Editing a minibinder against the bacterial toxin RelE

The target was RelE, a bacterial addiction module toxin: MMEIFWTMLASQDRKRIREYIAEQNLMAAIELDERIGYSASSLAGQPYKGRNGRVEGTRELVIHPHFVLVYEVDSQWGKVYILRVLHTAQKWP

The starting design was a 73-residue minibinder: MSFEEYIEKIKYPELRELGKRIKEAAERGDAEELERLKREAYFKFFISPEVSEEDTIAALGLIYAAREEIKKR

Computed backbone of the complex, before any changes:
């Protein structure tokens, strides 16, 4: 089982998504935020289930048709770093 | 963006100093040192609330630019 670490940047990405959606639909915001958390946690047992990322060395897990979790696997140290949570229209890098 | 431009964007002093070490590792082609420095950034700085989003973005850009430089060698 890999250990999951959230960068502060990714945590702020997640917070902004939750806040933005909550302005329009609180239940949708809660449901998406729970899905983001669950998807990230699933990487502990399945670190390679996301696709190869746009930036070499990263991977991307589609959480929702419009959202991706950008992460990196450090198999040598047993860690997964959650780097960003992005809407698919956002530029990355 | 050049390594120097990324480093100049980083305001948090200890992370900026780490950025200089990342640049040096890239310039000498030292992939092992780069990965060790990346882990330090991830573990020590990118999970810290004291490090701004802007600094994290700049440091991530620097790390991935450094990886690309080493690959070209």
């Amino acid at each position: 089982m890999m250990e999951i670490f959230w960068t502060m940047l990714a945590s702020q990405d997640r917070k902004r998504i939750r806040e933005y959606i909550a302005e329009q639909n609180l239940m949708a915001a809660i449901e998406l935020d729970e899905r983001i958390g669950y998807s990230a946690s699933s990487l502990a047992g399945q670190p390679y289930k996301g696709r190869n990322g746009r930036v070499e060395g990263t991977r991307e897990l589609v959480i929702h048709p419009h959202f991706v979790l950008v992460y990196e696997v450090d198999s040598q140290w047993g860690k997964v770093y959650i780097l960003r949570v992005l809407h698919t229209a956002q530029k990355w890098p | 963006m050049s390594f120097e431009e990324y480093i100049e964007k980083i305001k948090y002093p200890e992370l900026r100093e780490l950025g200089k070490r990342i640049k040096e590792a890239a310039e000498r082609g030292d992939a092992e040192e780069l990965e060790r420095l990346k882990r330090e950034a991830y573990f020590k700085f990118f999970i810290s609330p004291e490090v701004s989003e802007e600094d994290t973005i700049a440091a991530l850009g620097l790390i991935y630019a450094a990886r690309e430089e080493i690959k070209k060698r």

The site on RelE combined strand residues such as F5, E72, D74, Y81 and L83 with a helix carrying M8, L9, Q12 and R16, plus nearby loops. The binder met it with two helices. On its third helix, R39 formed a salt bridge with target D74, Y42 lay against target Y81 and L83, and F46 made a backbone hydrogen bond with target M8. On its fourth, T56 and I57 covered target L9, Y64 rested on target V55 and T58, and R67 paired with target E72.

All structures and binding outcomes here were computed, not measured. Each variant was built on the best design so far, called the baseline, and compared with it.

The first variant combined F to L at position 45 with F to I at position 46, in the binder's third helix, and showed better predicted binding. F45 had made no steady contact, but L45 settled against target T7 and took over the backbone hydrogen bond to target M8. I46 kept its position's contact with target T7 and also reached target F5 and Y81. The smaller side chains may have seated the helix end better, though neither edit could be credited alone. Both were kept.

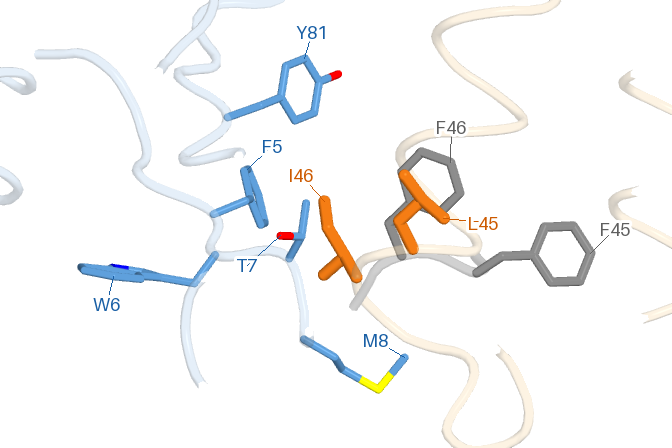
F to L at 45 and F to I at 46, with old side chains gray, new ones orange, and target F5, W6, T7, M8 and Y81 blue. In every panel, a dashed line is a polar contact in that particular model; only those that persist from model to model count as bonds in the text.

With R to N at position 39, also in the third helix, the binder was predicted to fall far below the baseline. R39 had bridged to target D74, hydrogen bonded to target Q76 and lain against target W77. The variant could not be placed reliably on RelE, probably because short, neutral asparagine has neither the reach nor the charge for those jobs. R39 stayed.

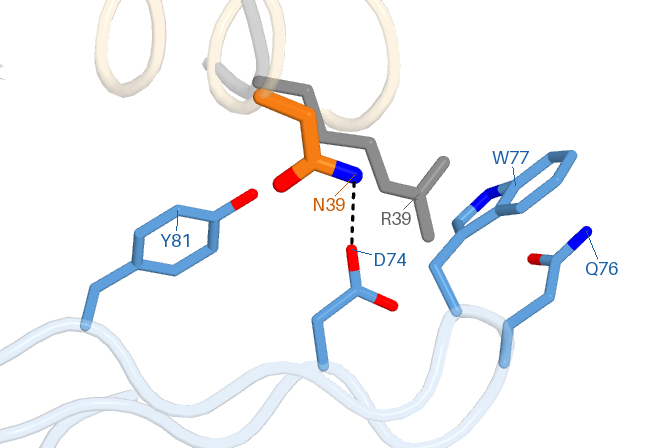
R to N at 39, with target D74, Q76, W77 and Y81.

After R to Q at position 73, the binder's C-terminal residue, the modelled grip was tighter than before. Neither residue touched the target steadily. Binder L60 gained a contact with target W92, but the contacts did not explain how the edit helped. Q73 joined the baseline.

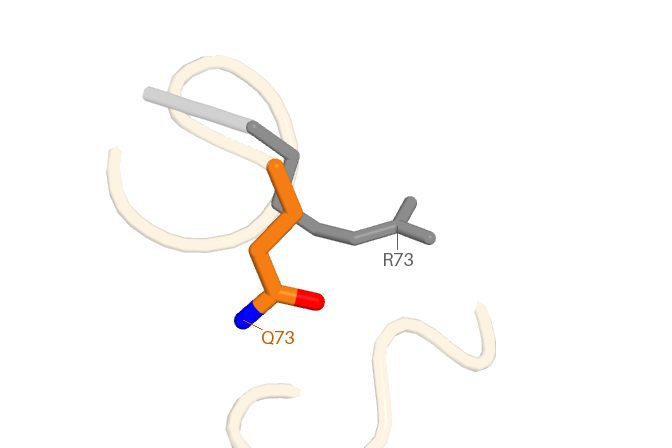
R to Q at 73, with no target residue close enough to draw.

The variant with R to N at position 36, in the third helix, showed better computed binding and was carried forward. This position had no lasting target contact before or after, although binder K71 now leaned on target E56, so any benefit was presumably indirect. The same substitution had been costly at position 39, where the arginine was engaged with RelE.

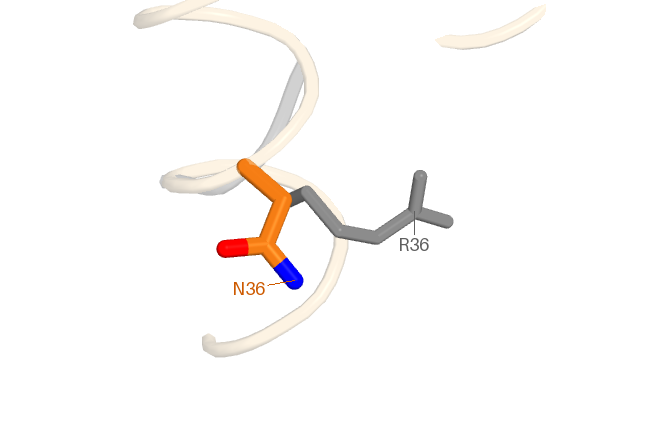
R to N at 36, with no target residue in range.

With I to Y at position 57, in the fourth helix, the binder was expected to underperform the baseline by a wide margin. I57 had nestled against target L9, whereas Y57 gave up that contact and only grazed target P93. The long, polar-tipped ring seemed a poor replacement for a compact hydrophobic partner to leucine. The edit was dropped.

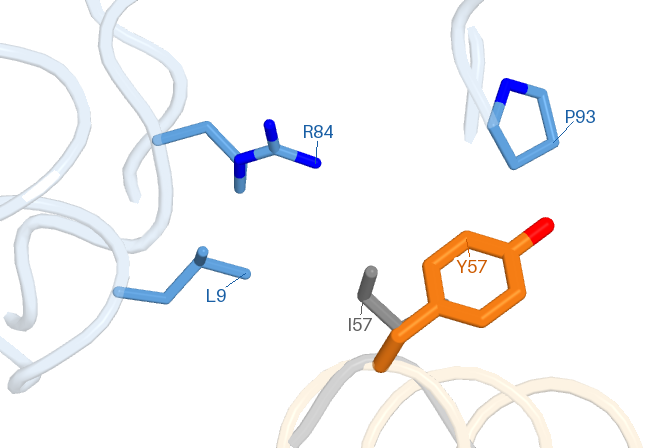
I to Y at 57, with target L9, R84 and P93.

Changing S to V at position 48, in the loop between the two binding helices, tightened the predicted grip. Both residues only brushed target M8. Valine may suit a neighboring methionine better, or may restrict the loop, but the contacts showed no clear cause. V48 was kept.

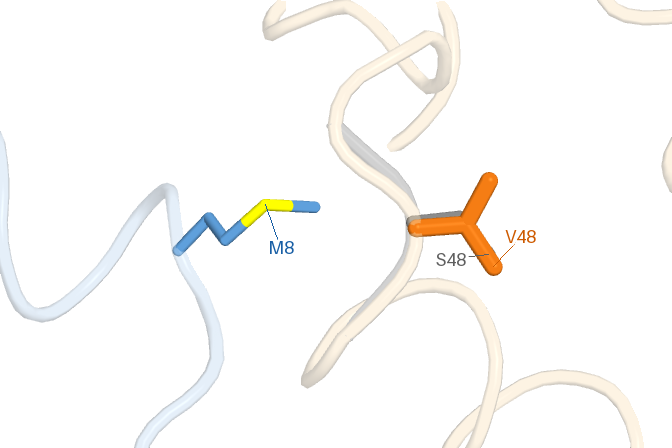
S to V at 48, with target M8.

The variant with I to V at position 47, at the end of the third helix, showed essentially unchanged predicted binding. Either side chain had only marginal contact with target M8, so the lost methyl group probably did little at the interface. The baseline retained I47.

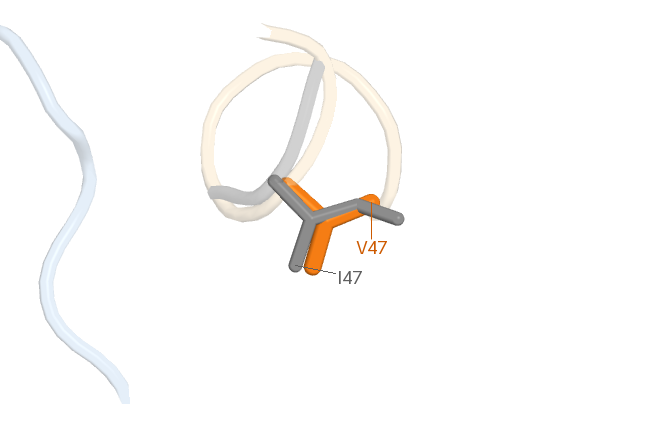
I to V at 47, with no target residue near enough to show.

With P to W at position 49, in the connecting loop, the binder was computed to do far worse than the baseline. Tryptophan turned a faint touch on target M8 into real packing, but binder I57 lost target L9 and binder Y64 lost target W92. Adding a large ring, or removing proline's rigidity, may have shifted the fourth helix, buying a local contact at the expense of more distant ones. P49 stayed.

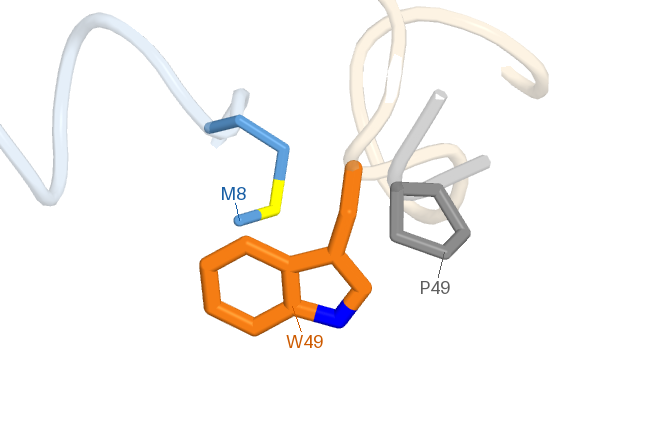
P to W at 49, with target M8.

After L to I at position 45, the modelled grip was much looser. I45 still met target T7, and binder I46 picked up contact there too, but the backbone hydrogen bond to target M8 disappeared. Isoleucine is the same size as leucine but branches closer to the main chain, which could have spoiled the backbone's approach. The edit was discarded.

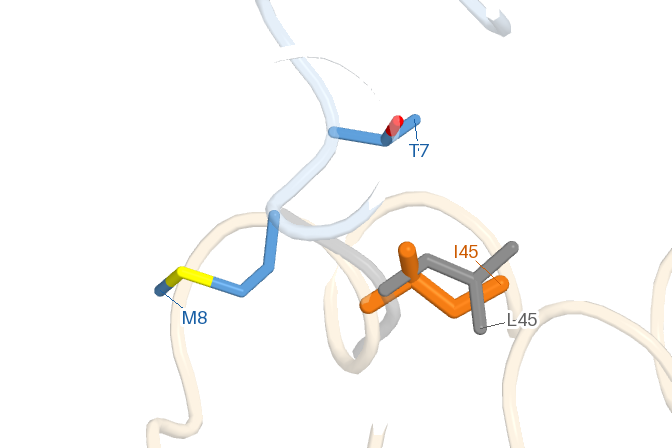
L to I at 45, with target T7 and M8.

A variant pairing L to M at position 60 with R to G at position 67, both in the fourth helix, showed far poorer predicted binding. L60 had rested on target W92 and R67 had formed a salt bridge with target E72, but the variant had no dependable bound arrangement. Glycine removes that charge and tends to destabilize helices, while methionine is more flexible than leucine. Either could have contributed, and neither was kept.

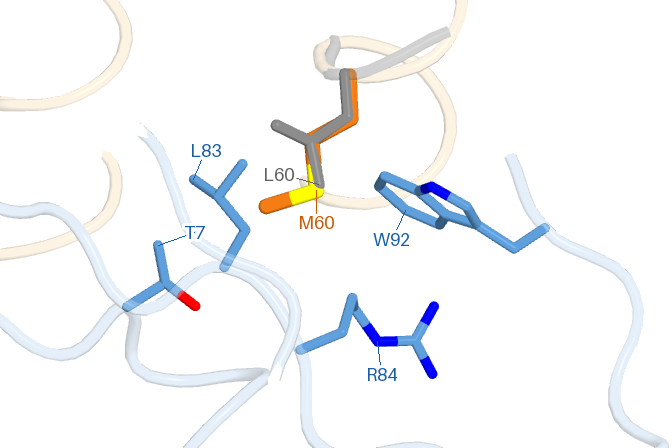
L to M at 60, with the variant laid onto the earlier design's pose beside target T7, L83, R84 and W92.

With L to V at position 60 as the only edit, the binder was predicted to trail the baseline badly. V60 still reached target W92, but binder Y64 no longer did, and a new salt bridge from binder K38 to target D74 apparently did not compensate. Shorter and less comfortable in a helix, valine may have altered how this surface sat on RelE. L60 remained.

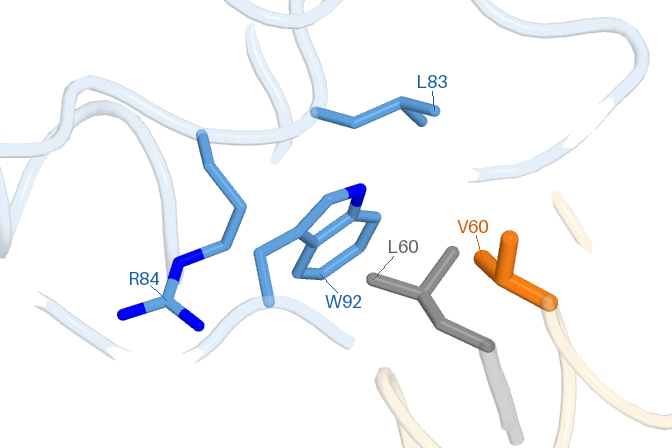
L to V at 60, with target L83, R84 and W92.

Changing K to R at position 71, near the end of the fourth helix, left the computed grip about as tight as before. Arginine preserved the salt bridge to target E56 without lysine's packing against it, suggesting that the charge mattered more than the shape. K71 stayed.

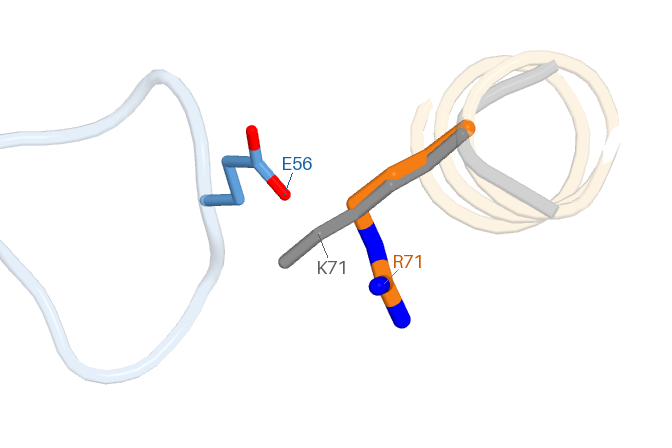
K to R at 71, with target E56.

The variant with L to Y at position 45 showed much poorer modelled binding. L45 had supplied the contact with target T7 and the backbone bond to target M8, whereas the tyrosine variant's placement was too uncertain to read. The ring may have been too bulky, which would fit the original phenylalanine's lack of steady contact here. Leucine was retained.

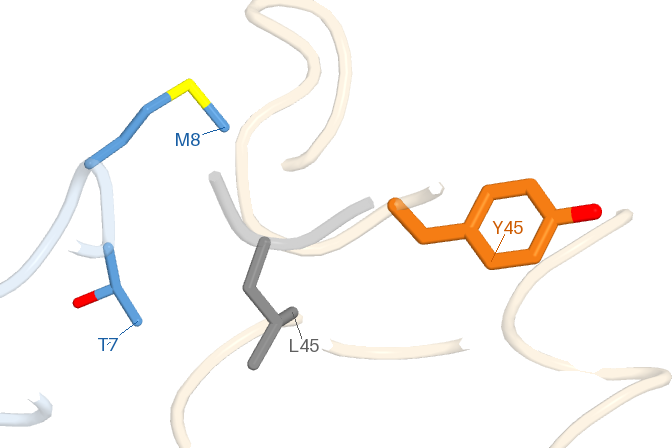
L to Y at 45, with the variant overlaid on the earlier design's pose beside target T7 and M8.

With K to R at position 44, in the third helix, the binder was expected to roughly match the baseline. Both long, positive side chains only skimmed target M8, so the exchange changed little and was not adopted.

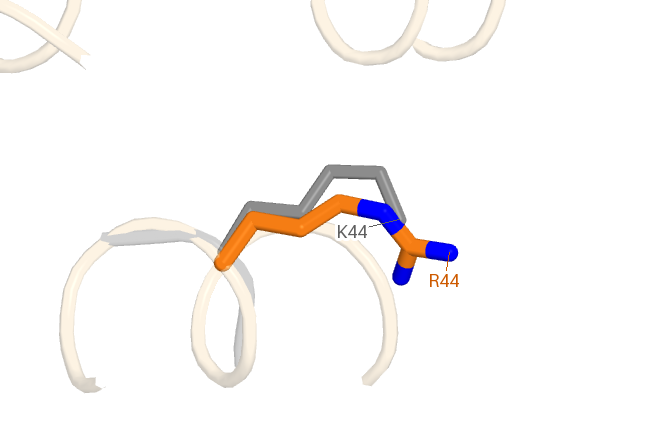
K to R at 44, with no target residue close enough to appear.

After K to T at position 44, the predicted grip was far looser. The light touch on target M8 vanished, and binder I57 lost its contact with target L9. Lysine and arginine both favor helices, while threonine branches near the backbone and might have distorted the turn beside binder L45. K44 stayed.

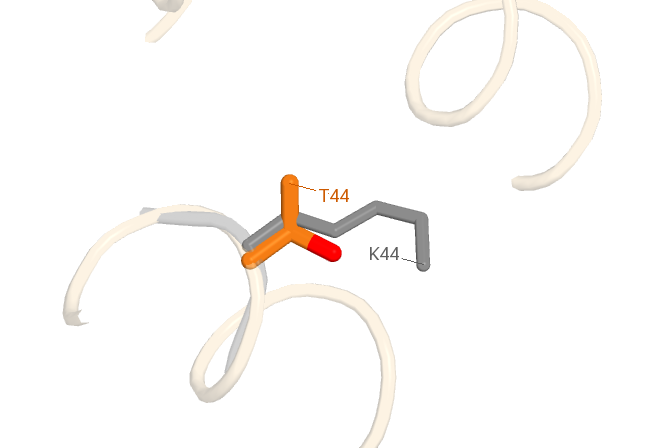
K to T at 44, with no target residue in range.

The variant with Y to F at position 64, in the fourth helix, showed better predicted binding. The ring kept its contacts with target V55, T58 and W92, while binder L60 switched from target W92 to L83. Y64 had hydrogen bonded to target E72 in the starting design but no longer did in the baseline, so removing its hydroxyl may have spared the cost of burying an unpartnered polar group. F64 was kept.

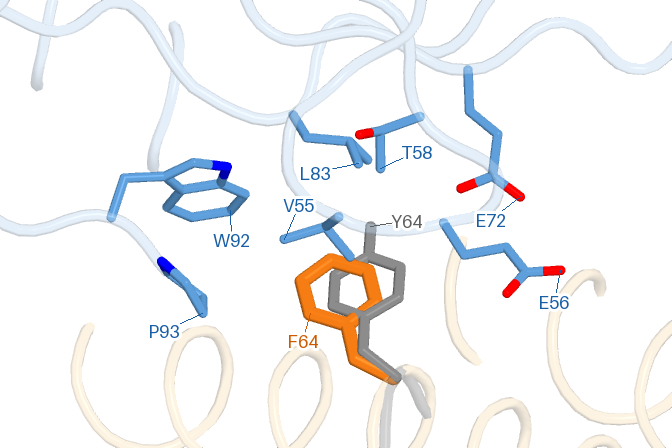
Y to F at 64, with target residues including V55, T58, E72, L83 and W92.

That variant was the best overall, predicted to bind far better than the start and with a confidently modelled interface. It carried N36, L45, I46, V48, F64 and Q73: MSFEEYIEKIKYPELRELGKRIKEAAERGDAEELENLKREAYFKLIIVPEVSEEDTIAALGLIFAAREEIKKQ

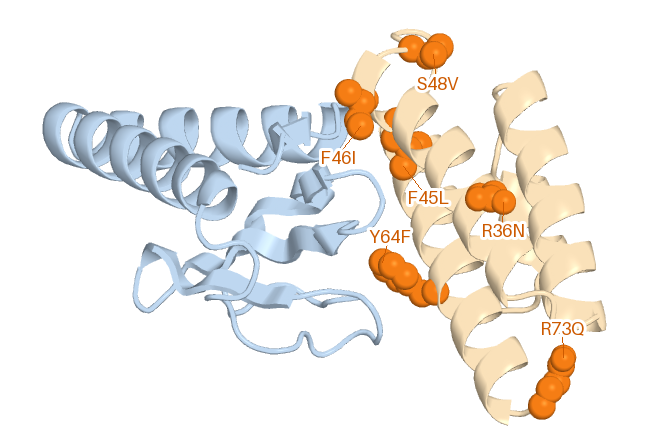
The final complex, with RelE pale blue, the binder pale orange, and side chains that differ from the start as orange spheres.

Against RelE, the predictions favored a closely fitted hydrophobic center. Binder position 45 did best as leucine, with its backbone bonded to target M8, alongside isoleucine at 46 against target F5 and Y81. Binder Y42, never edited, covered target Y81 and L83. On the fourth helix, the preferred residues were isoleucine at 57 for target L9, leucine at 60 near target L83 and W92, and phenylalanine at 64 for target V55, T58 and W92.

Around that center, they favored complementary charges: arginine at binder position 39 for target D74, and lysine or arginine at 71 for target E56. The best design also paired binder K38 and R67 with target E72, and binder E53 with target R16, though none of these was tested alone. The predictions argued against large rings at binder positions 45, 49 and 57, against shortening 39, and against side chains branching next to the backbone at 44, 45 and 60.